# Designing a minibinder against the Nitrospira Fe-S cluster protector protein

The surface that the binder covers on the Fe-S cluster protector protein from Nitrospira is made of helices and two loops. One loop presents a phenylalanine and the other a leucine, while the helices mix nonpolar patches with charged side chains, including several arginines. All structures and binding effects described here are computed, not measured.

Target sequence: MADVACVTCGQTGEAITAPLFLGKLETEIKAKVCLGCWKKWEGMRVMVINEYQVNLGDESGRDLVRKQMKAFLKLGEQADSSKVAENFRPPTS

The starting binder, 86 residues long: NNSKKRQKRIYKKLMKHKKMRKFFKKLAKKLGSEDLAKEFMRQMAGAMAKASTKKEAKNLGEIRLTQLEDSKLIKEGLKAVKDFFN

Co-folded model of the target and the binder:
Amino acid sequence: MADVACVTCGQTGEAITAPLFLGKLETEIKAKVCLGCWKKWEGMRVMVINEYQVNLGDESGRDLVRKQMKAFLKLGEQADSSKVAENFRPPTS
Amino acid sequence: NNSKKRQKRIYKKLMKHKKMRKFFKKLAKKLGSEDLAKEFMRQMAGAMAKASTKKEAKNLGEIRLTQLEDSKLIKEGLKAVKDFFN
């Protein structure tokens, strides 16, 4: 993959080729997020975990980090679920 | 200090550590690929290699584990990292 139309920054950027180990989310992220924005999230993830003192042994702590990831990358998990569906459907419907 | 040589040394130490090898075996089974499990271990070693202190290296290794989608596997990994730095 050479480039991807990145939803995070709105620009075309270099694709992510390395394994991310994110299960089913990995396919979506590689399809929608460029390498540069992923690297920025990796830096932000460290700050989120350390500043909020997230307990990585707890599911709730890991869920918080996952939610922050989706928000940072603009994957539409919070208030944007209907917006993502609208953007996917062409105007002809 | 070459960061790639540091990463390789950390990787070798991780793979010789008893609890890390237990974690690695479970990771390989979950991923269905020993090669993918080795790649994860290299990425974790690479994160640790960026650290200036032992405490930071432990923290960065633990944070890398949050990418996994399996709570039991993450807990096993956290125990192994704690033991590796003790």

Binder helices 2 and 3 gather around target Phe21, helix 4 runs across target Arg45, Val46 and Ile49, and helix 5 meets target Leu56 and Arg62. Each mutant is made from the template, the best design so far, and compared with it. Residues belong to the binder unless marked as the target's.

## The phenylalanine loop and the arginine edge

What does Leu31Ala + Phe40Leu + Lys75Arg do, when Leu31 and Phe40 rest on target Phe21 and Lys75 grazes target Gly57? The mutant scores level with the template, which stays. Ala31 loses the ring, but Leu40 keeps it and Leu68 joins in, perhaps compensating. Arg75 lies against target Gly57, near the like charge of target Arg62, and Arg64 loses its salt bridge to target Glu42.

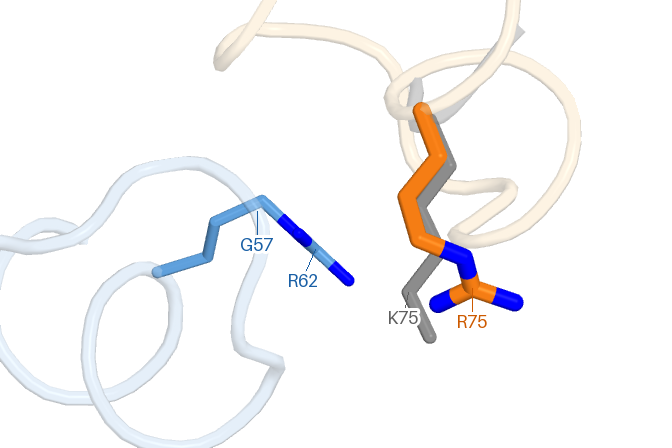
Lys75Arg beside target Gly57 and Arg62, with the old side chain gray, the new one orange and target residues blue, as in every close-up. The close-ups each come from a single predicted structure, whose polar contacts are dashed; the text goes by what most predictions agree on, which may be fewer bonds.

How does Phe40Glu + Gln67Met fare, given that Phe40 touches target Phe21 and Gln67 hydrogen-bonds to target Arg45 and the backbone of target Leu20? It scores far below the template. No reliable bound structure emerges, so the reason is an inference: glutamate puts a charge against an aromatic ring, and methionine cannot replace glutamine's hydrogen bonds.

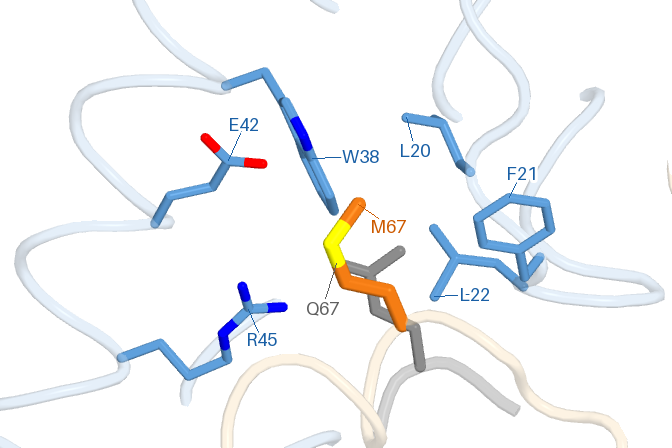
Gln67Met among target Leu20, Leu22, Trp38 and Arg45.

What follows from Glu69Gln + Ile74Asp, where Glu69 touches target Leu22 and pairs with target Arg66, and Ile74 leans on target Arg62? Predicted binding is about unchanged, and the template is kept. Gln69 still touches both partners, without the salt bridge. Asp74 forms a bridge to target Arg62 as Ser71 loses its hydrogen bond there, so gains and losses may cancel.

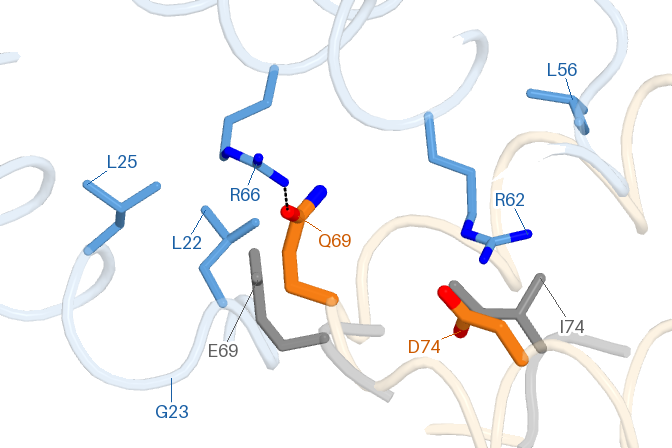
Glu69Gln + Ile74Asp with target Leu22, Arg62 and Arg66.

And Leu68Asp + Ile74Arg, which replaces a light touch on target Phe21 and the same contact with target Arg62? This pair is predicted to weaken binding greatly, and the binder cannot be placed with confidence. Arg74 may repel the target arginine, while Asp68 may be poorly accommodated near the nonpolar loop.

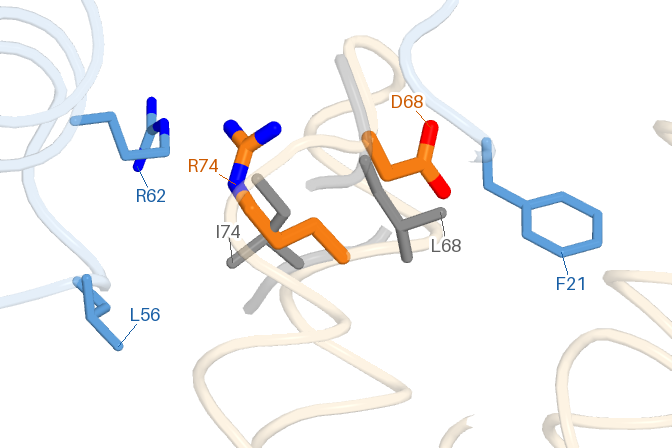
Leu68Asp + Ile74Arg with target Phe21, Leu56 and Arg62.

## Binder helices 3 and 4

What happens with Leu36Arg + Asn59Gln, when Leu36 sits against target Pro19 and Asn59 hydrogen-bonds to target Asn50? The mutant scores above the template and replaces it. Arg36 lies against target Phe21, Gln59 keeps the hydrogen bond, and Thr66 reaches target Arg62, although Leu60 eases off target Val46 and Glu69 loses its salt bridge. Arginine may suit the aromatic ring, or the longer amide may reach its partner more comfortably.

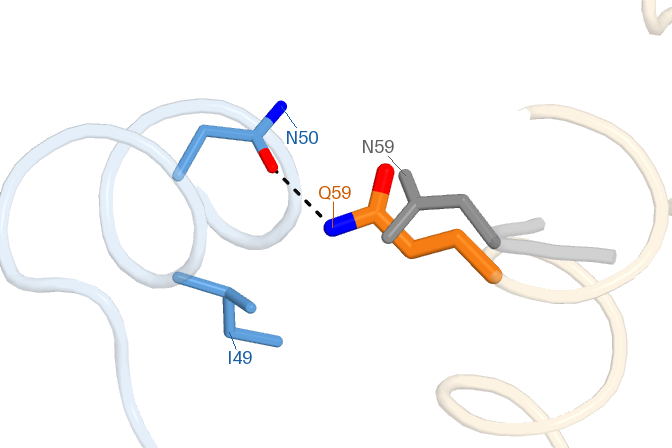
Asn59Gln next to target Ile49 and Asn50.

With Arg36 now on target Phe21 and Thr66 on target Leu56 and Arg62, what does Arg36Phe + Thr66Asp bring? Predicted binding weakens sharply. Phe36 only brushes the ring, and Gln43 stops resting on it. Asp66 gains a backbone hydrogen bond with target Arg66 and Glu69 regains its bridge, but holding a carboxylate against target Leu56 may cost more than these return.

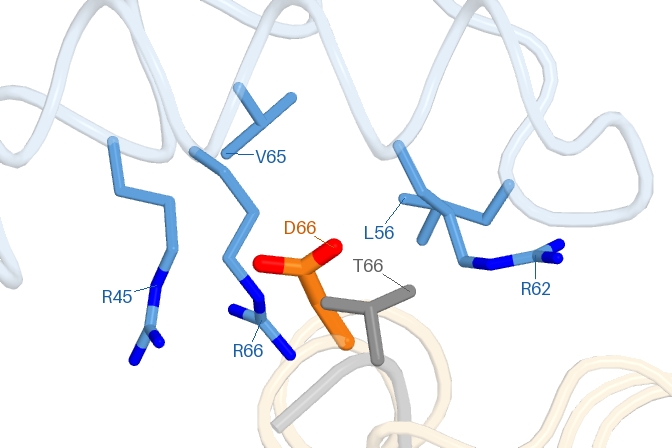
Thr66Asp among target Leu56, Arg62, Val65 and Arg66.

How do the same two contacts respond to Arg36Val + Thr66Phe? The result scores far below the template. Val36 stays on target Phe21, and Phe66 touches target Leu56, Arg62 and Val65, so the contacts do not explain the drop. The new ring may be too bulky, or the loss of arginine may matter.

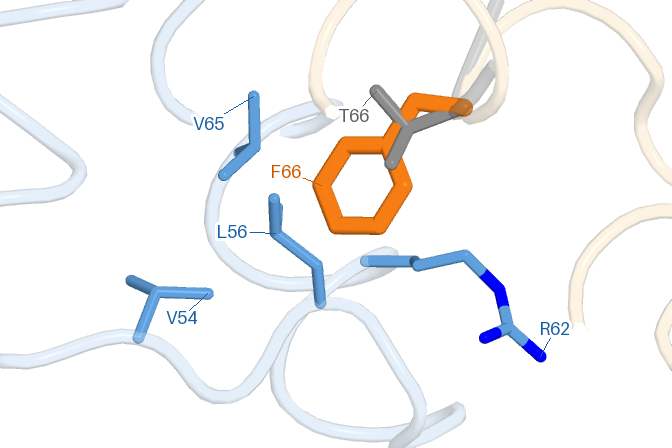
Thr66Phe with target Val54, Leu56, Arg62 and Val65.

What about Arg36Leu + Gln67Glu + Glu69Asp, which alters the contact with target Phe21, the hydrogen bonds to target Leu20 and Arg45, and a faint touch on target Leu22 and Gly23? It is predicted to weaken binding. Leu36 skims the ring and Asp69 has no lasting partner. Glu67 forms a salt bridge with target Arg45 but loses the backbone bond, probably because glutamate lacks glutamine's hydrogen-bond donor.

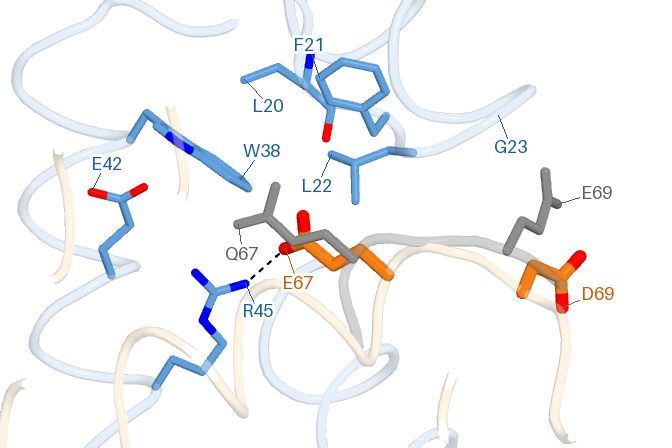
Gln67Glu + Glu69Asp with target Leu20, Leu22, Gly23 and Arg45.

## The two flanks

Where does Ser71Asn + Lys75Glu lead, given that Ser71 hydrogen-bonds to target Arg62 and Lys75 hardly reaches target Gly57? It is predicted to strengthen binding and becomes the template. Asn71 hydrogen-bonds to both target Glu59 and Arg62, and Glu75 makes a salt bridge with that arginine. The pair plausibly matches the local charges better, though neither change is tested alone.

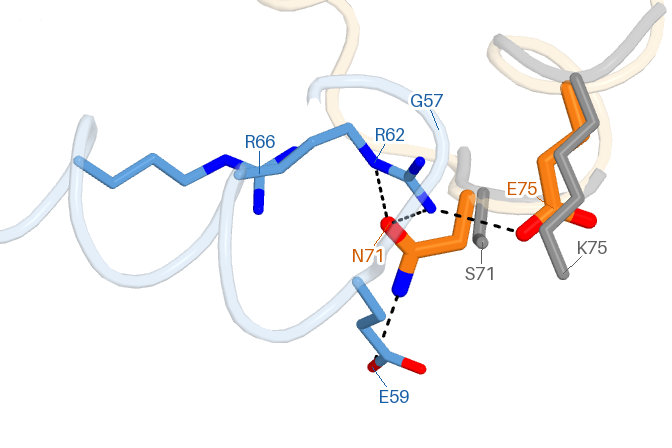
Ser71Asn + Lys75Glu with target Gly57, Glu59, Arg62 and Arg66.

On the other flank, what comes of Leu31Met + Glu39Asp, where both old residues touch target Phe21 and Glu39 also covers target Pro19? This mutant scores below the template. Met31 holds its contact, but Asp39 scarcely reaches the ring and Arg36 slips off it. Aspartate is one carbon shorter, which suggests that reach matters at position 39 even when charge is conserved.

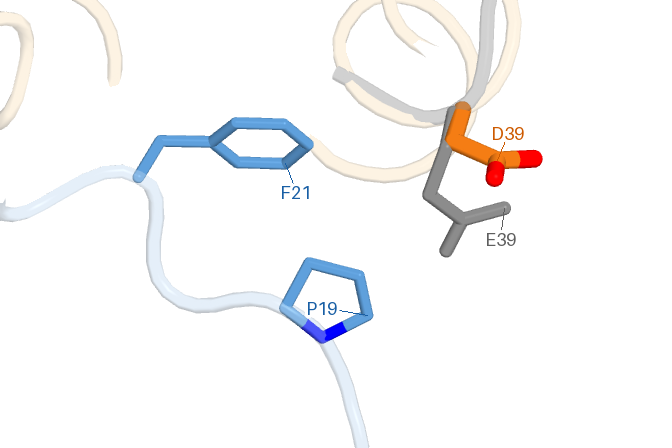
Glu39Asp beside target Pro19 and Phe21.

## The central helix and the loop after it

What is the effect of Gln59Val + Arg64Thr, which replaces the hydrogen-bond partner of target Asn50 and the salt-bridge partner of target Glu42? Binding is predicted to weaken greatly. Neither new side chain keeps a stable contact with the target. Losing both polar links is the likely cost, since the first mutant loses the bridge with no net penalty.

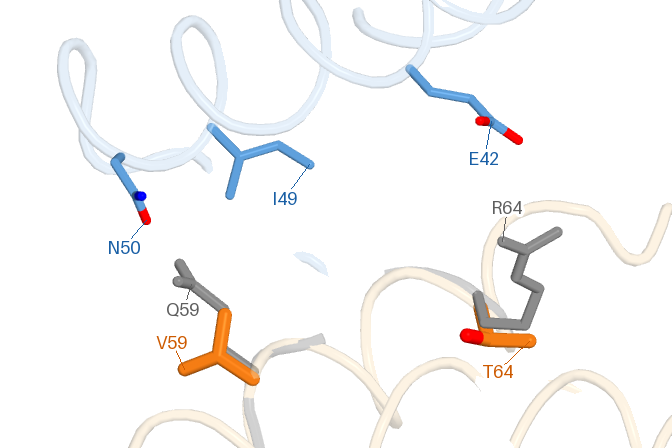
Gln59Val + Arg64Thr with target Glu42, Ile49 and Asn50.

How does Leu60Phe + Thr66Ile + Glu69Pro compare, when Leu60 grazes target Val46, Thr66 rests on target Leu56 and Arg62, and Glu69 skims the phenylalanine loop and target Arg66? It scores above the template, and all three changes carry forward. Phe60 settles on target Val46, Ile66 adds target Val65, and Pro69 fits against target Leu22 and Gly23. Gln67 shifts its packing from target Arg45 to Trp38. Fuller nonpolar contact probably explains the gain, with each change's share unknown.

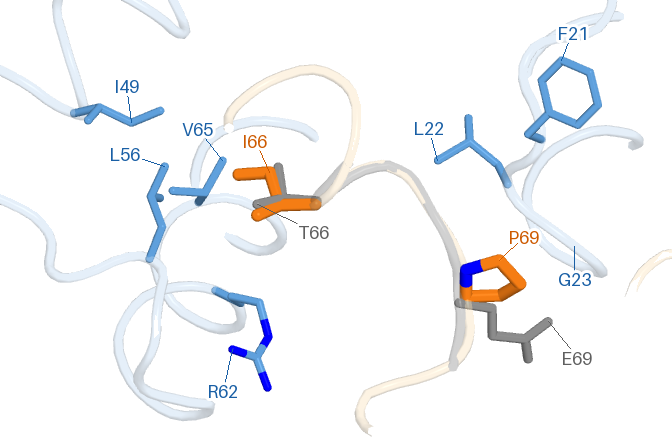
Thr66Ile + Glu69Pro with target Leu22, Gly23, Leu56, Arg62 and Val65.

What does Arg36Leu + Pro69Asp + Leu78Ile do, with Arg36 on target Phe21, Pro69 on target Leu22 and Gly23, and Leu78 now only brushing target Leu56, Gly57 and Arg62? It scores about even with the template and is not adopted. Leu36 makes only glancing contacts, and Asp69 keeps just target Gly23. Ile78 meets target Leu56 and Glu75 lies closer against target Arg62, possibly offsetting those losses.

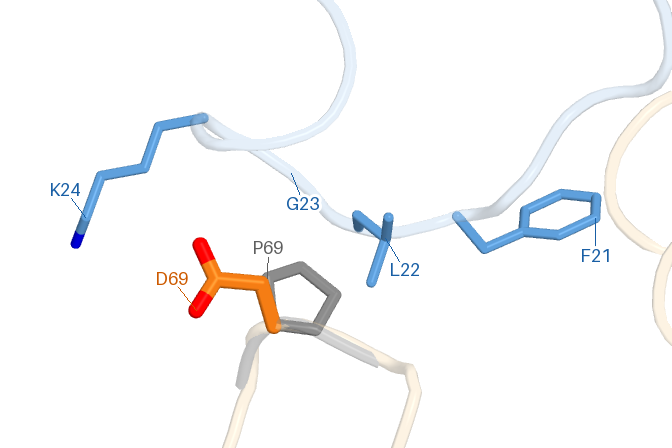
Pro69Asp beside target Phe21, Leu22, Gly23 and Lys24.

And Phe40Ile + Phe60Leu + Arg64His, whose old residues engage target Phe21, Val46 and Glu42 respectively? The mutant falls far below the template. Ile40 retains its contact, but Leu60 hardly reaches the valine and His64 has no steady partner. Gln67 also loses target Trp38 and its hydrogen bond to target Arg45, suggesting that helix 4 sits less snugly overall.

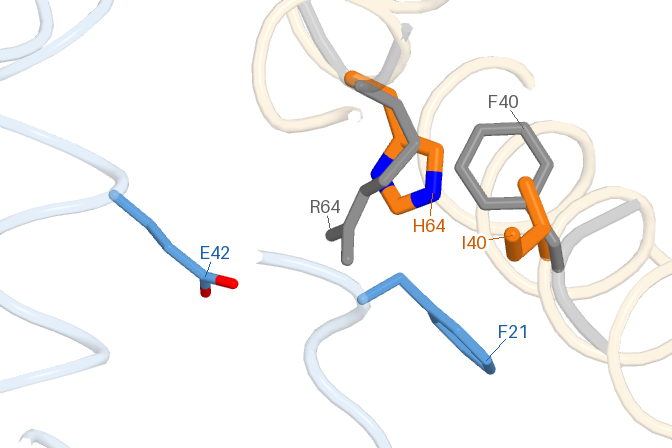
Phe40Ile + Arg64His with target Phe21 and Glu42.

## Around the rim

How does Arg36Gly + Pro69Asp + Leu78Ser fare, replacing contacts with target Phe21, Leu22 and Gly23 and a light touch around target Leu56? A large weakening of binding is predicted. Gly36 and Asp69 only graze the target, Ser78 loses touch, and Gln67 moves from target Trp38 back onto Arg45. Asp69 is tolerated alongside Leu36 and Ile78, so suspicion falls on glycine and serine, which offer little packing surface and may destabilize their helices.

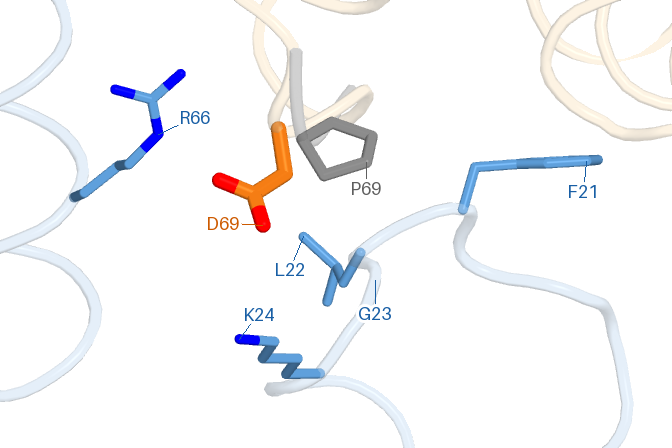
Pro69Asp with target Phe21, Leu22, Lys24 and Arg66.

What results from Glu39Asp + Glu62Asp + Ile74Glu, where Glu39 covers target Pro19 and Phe21, Glu62 brushes target Leu56, and Ile74 leans on target Arg62? It scores far below the template. Glu74 gains salt bridges to target Arg62 and Arg66, and Asp62 remains marginal. Asp39 again withdraws from the loop, which may contribute, but the contacts do not clearly account for so large a drop.

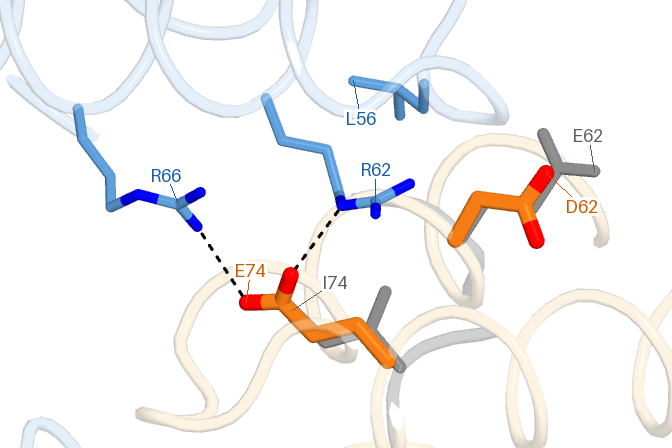
Glu62Asp + Ile74Glu with target Leu56, Arg62 and Arg66.

What if Arg36Lys + Phe40Met swaps two neighbors of target Phe21 for similar residues? Predicted binding weakens. Met40 still rests on the ring, whereas Lys36 barely reaches it. Arginine's flat end group and phenylalanine's rigid ring may enclose an aromatic side chain better than these flexible substitutes.

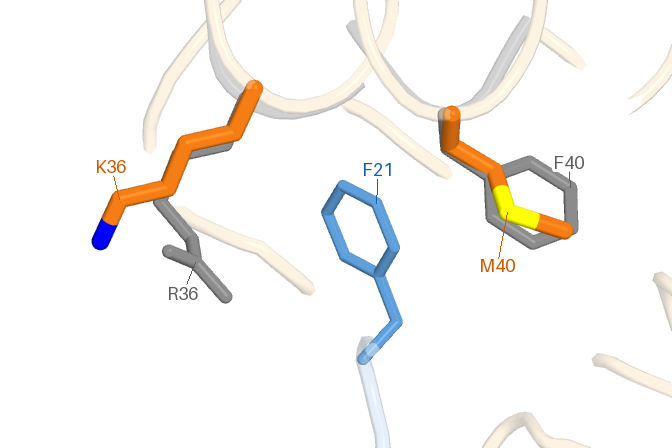
Arg36Lys + Phe40Met around target Phe21.

Where does Gln59Leu + Gln67Glu + Ile74Val land, given the glutamines' hydrogen bonds to target Asn50, Leu20 and Arg45, and Ile74's contact with target Arg62? It lands far below the template. Val74 keeps its contact, but Leu59 cannot hydrogen-bond through its side chain. Glu67 bridges to target Arg45 while losing the backbone bond and target Trp38, and it sits near negative target Glu42. Lost hydrogen bonds and repulsion are plausible causes.

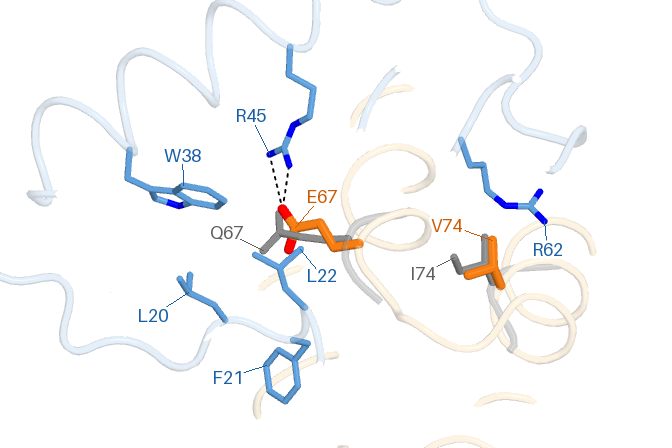
Gln67Glu + Ile74Val with target Leu20, Trp38, Arg45 and Arg62.

What does Ile66Asn + Asn71Pro yield, when Ile66 touches target Leu56, Arg62 and Val65 and Asn71 hydrogen-bonds to target Glu59 and Arg62? It is predicted to weaken binding by a wide margin. Asn66 loses target Val65, Pro71 makes neither hydrogen bond, and Gln67 leaves target Trp38. A polar amide probably suits the nonpolar patch poorly, and proline may also disturb helix 5.

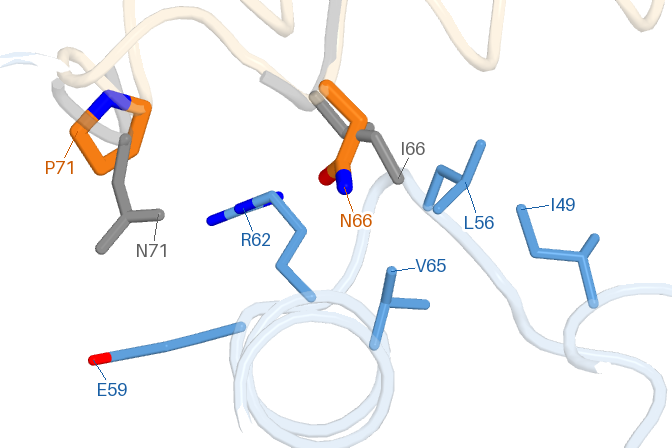
Ile66Asn + Asn71Pro with target Leu56, Glu59, Arg62 and Val65.

## The whole interface

The best design overall carries Leu36Arg + Asn59Gln + Leu60Phe + Thr66Ile + Glu69Pro + Ser71Asn + Lys75Glu. It scores far above the start, and its interface is predicted with confidence.

Its sequence: NNSKKRQKRIYKKLMKHKKMRKFFKKLAKKLGSEDRAKEFMRQMAGAMAKASTKKEAKQFGEIRLIQLPDNKLIEEGLKAVKDFFN

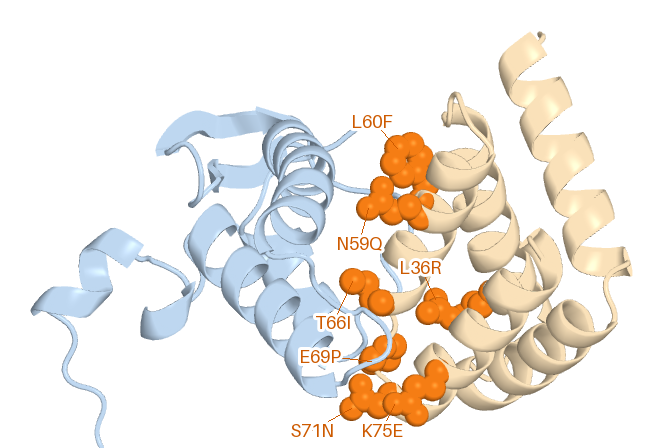
The whole final complex, with the target pale blue, the binder pale orange and side chains that differ from the start as orange spheres.

Because the changes come in groups, preferences at single positions remain inferences. Around target Phe21, the predictions favor side chains large enough to enclose the ring: Leu31, Arg36, Glu39 and Phe40, with Gln43 bonding to the backbone of target Pro19.

Along helix 4, they favor nonpolar packing from Phe60, Ile63 and Ile66 on target Val46, Ile49, Leu56 and Val65, followed by Pro69 against the phenylalanine loop. Polar links accompany that packing: Gln59 to target Asn50, Arg64 to target Glu42, and the neutral amide of Gln67 to target Leu20 and Arg45. Around target Arg62, the favored set is hydrogen-bonding Asn71, nonpolar Ile74 and acidic Glu75.

The predictions disfavor mutants that shorten Glu39, replace Gln67, strip the polar links at 59 and 64, put aspartate, asparagine or a bulky ring at 66, or bring an acid to 40 or 68 beside target Phe21. A new salt bridge is no guarantee of stronger predicted binding, especially when packing or hydrogen bonds are lost along with it.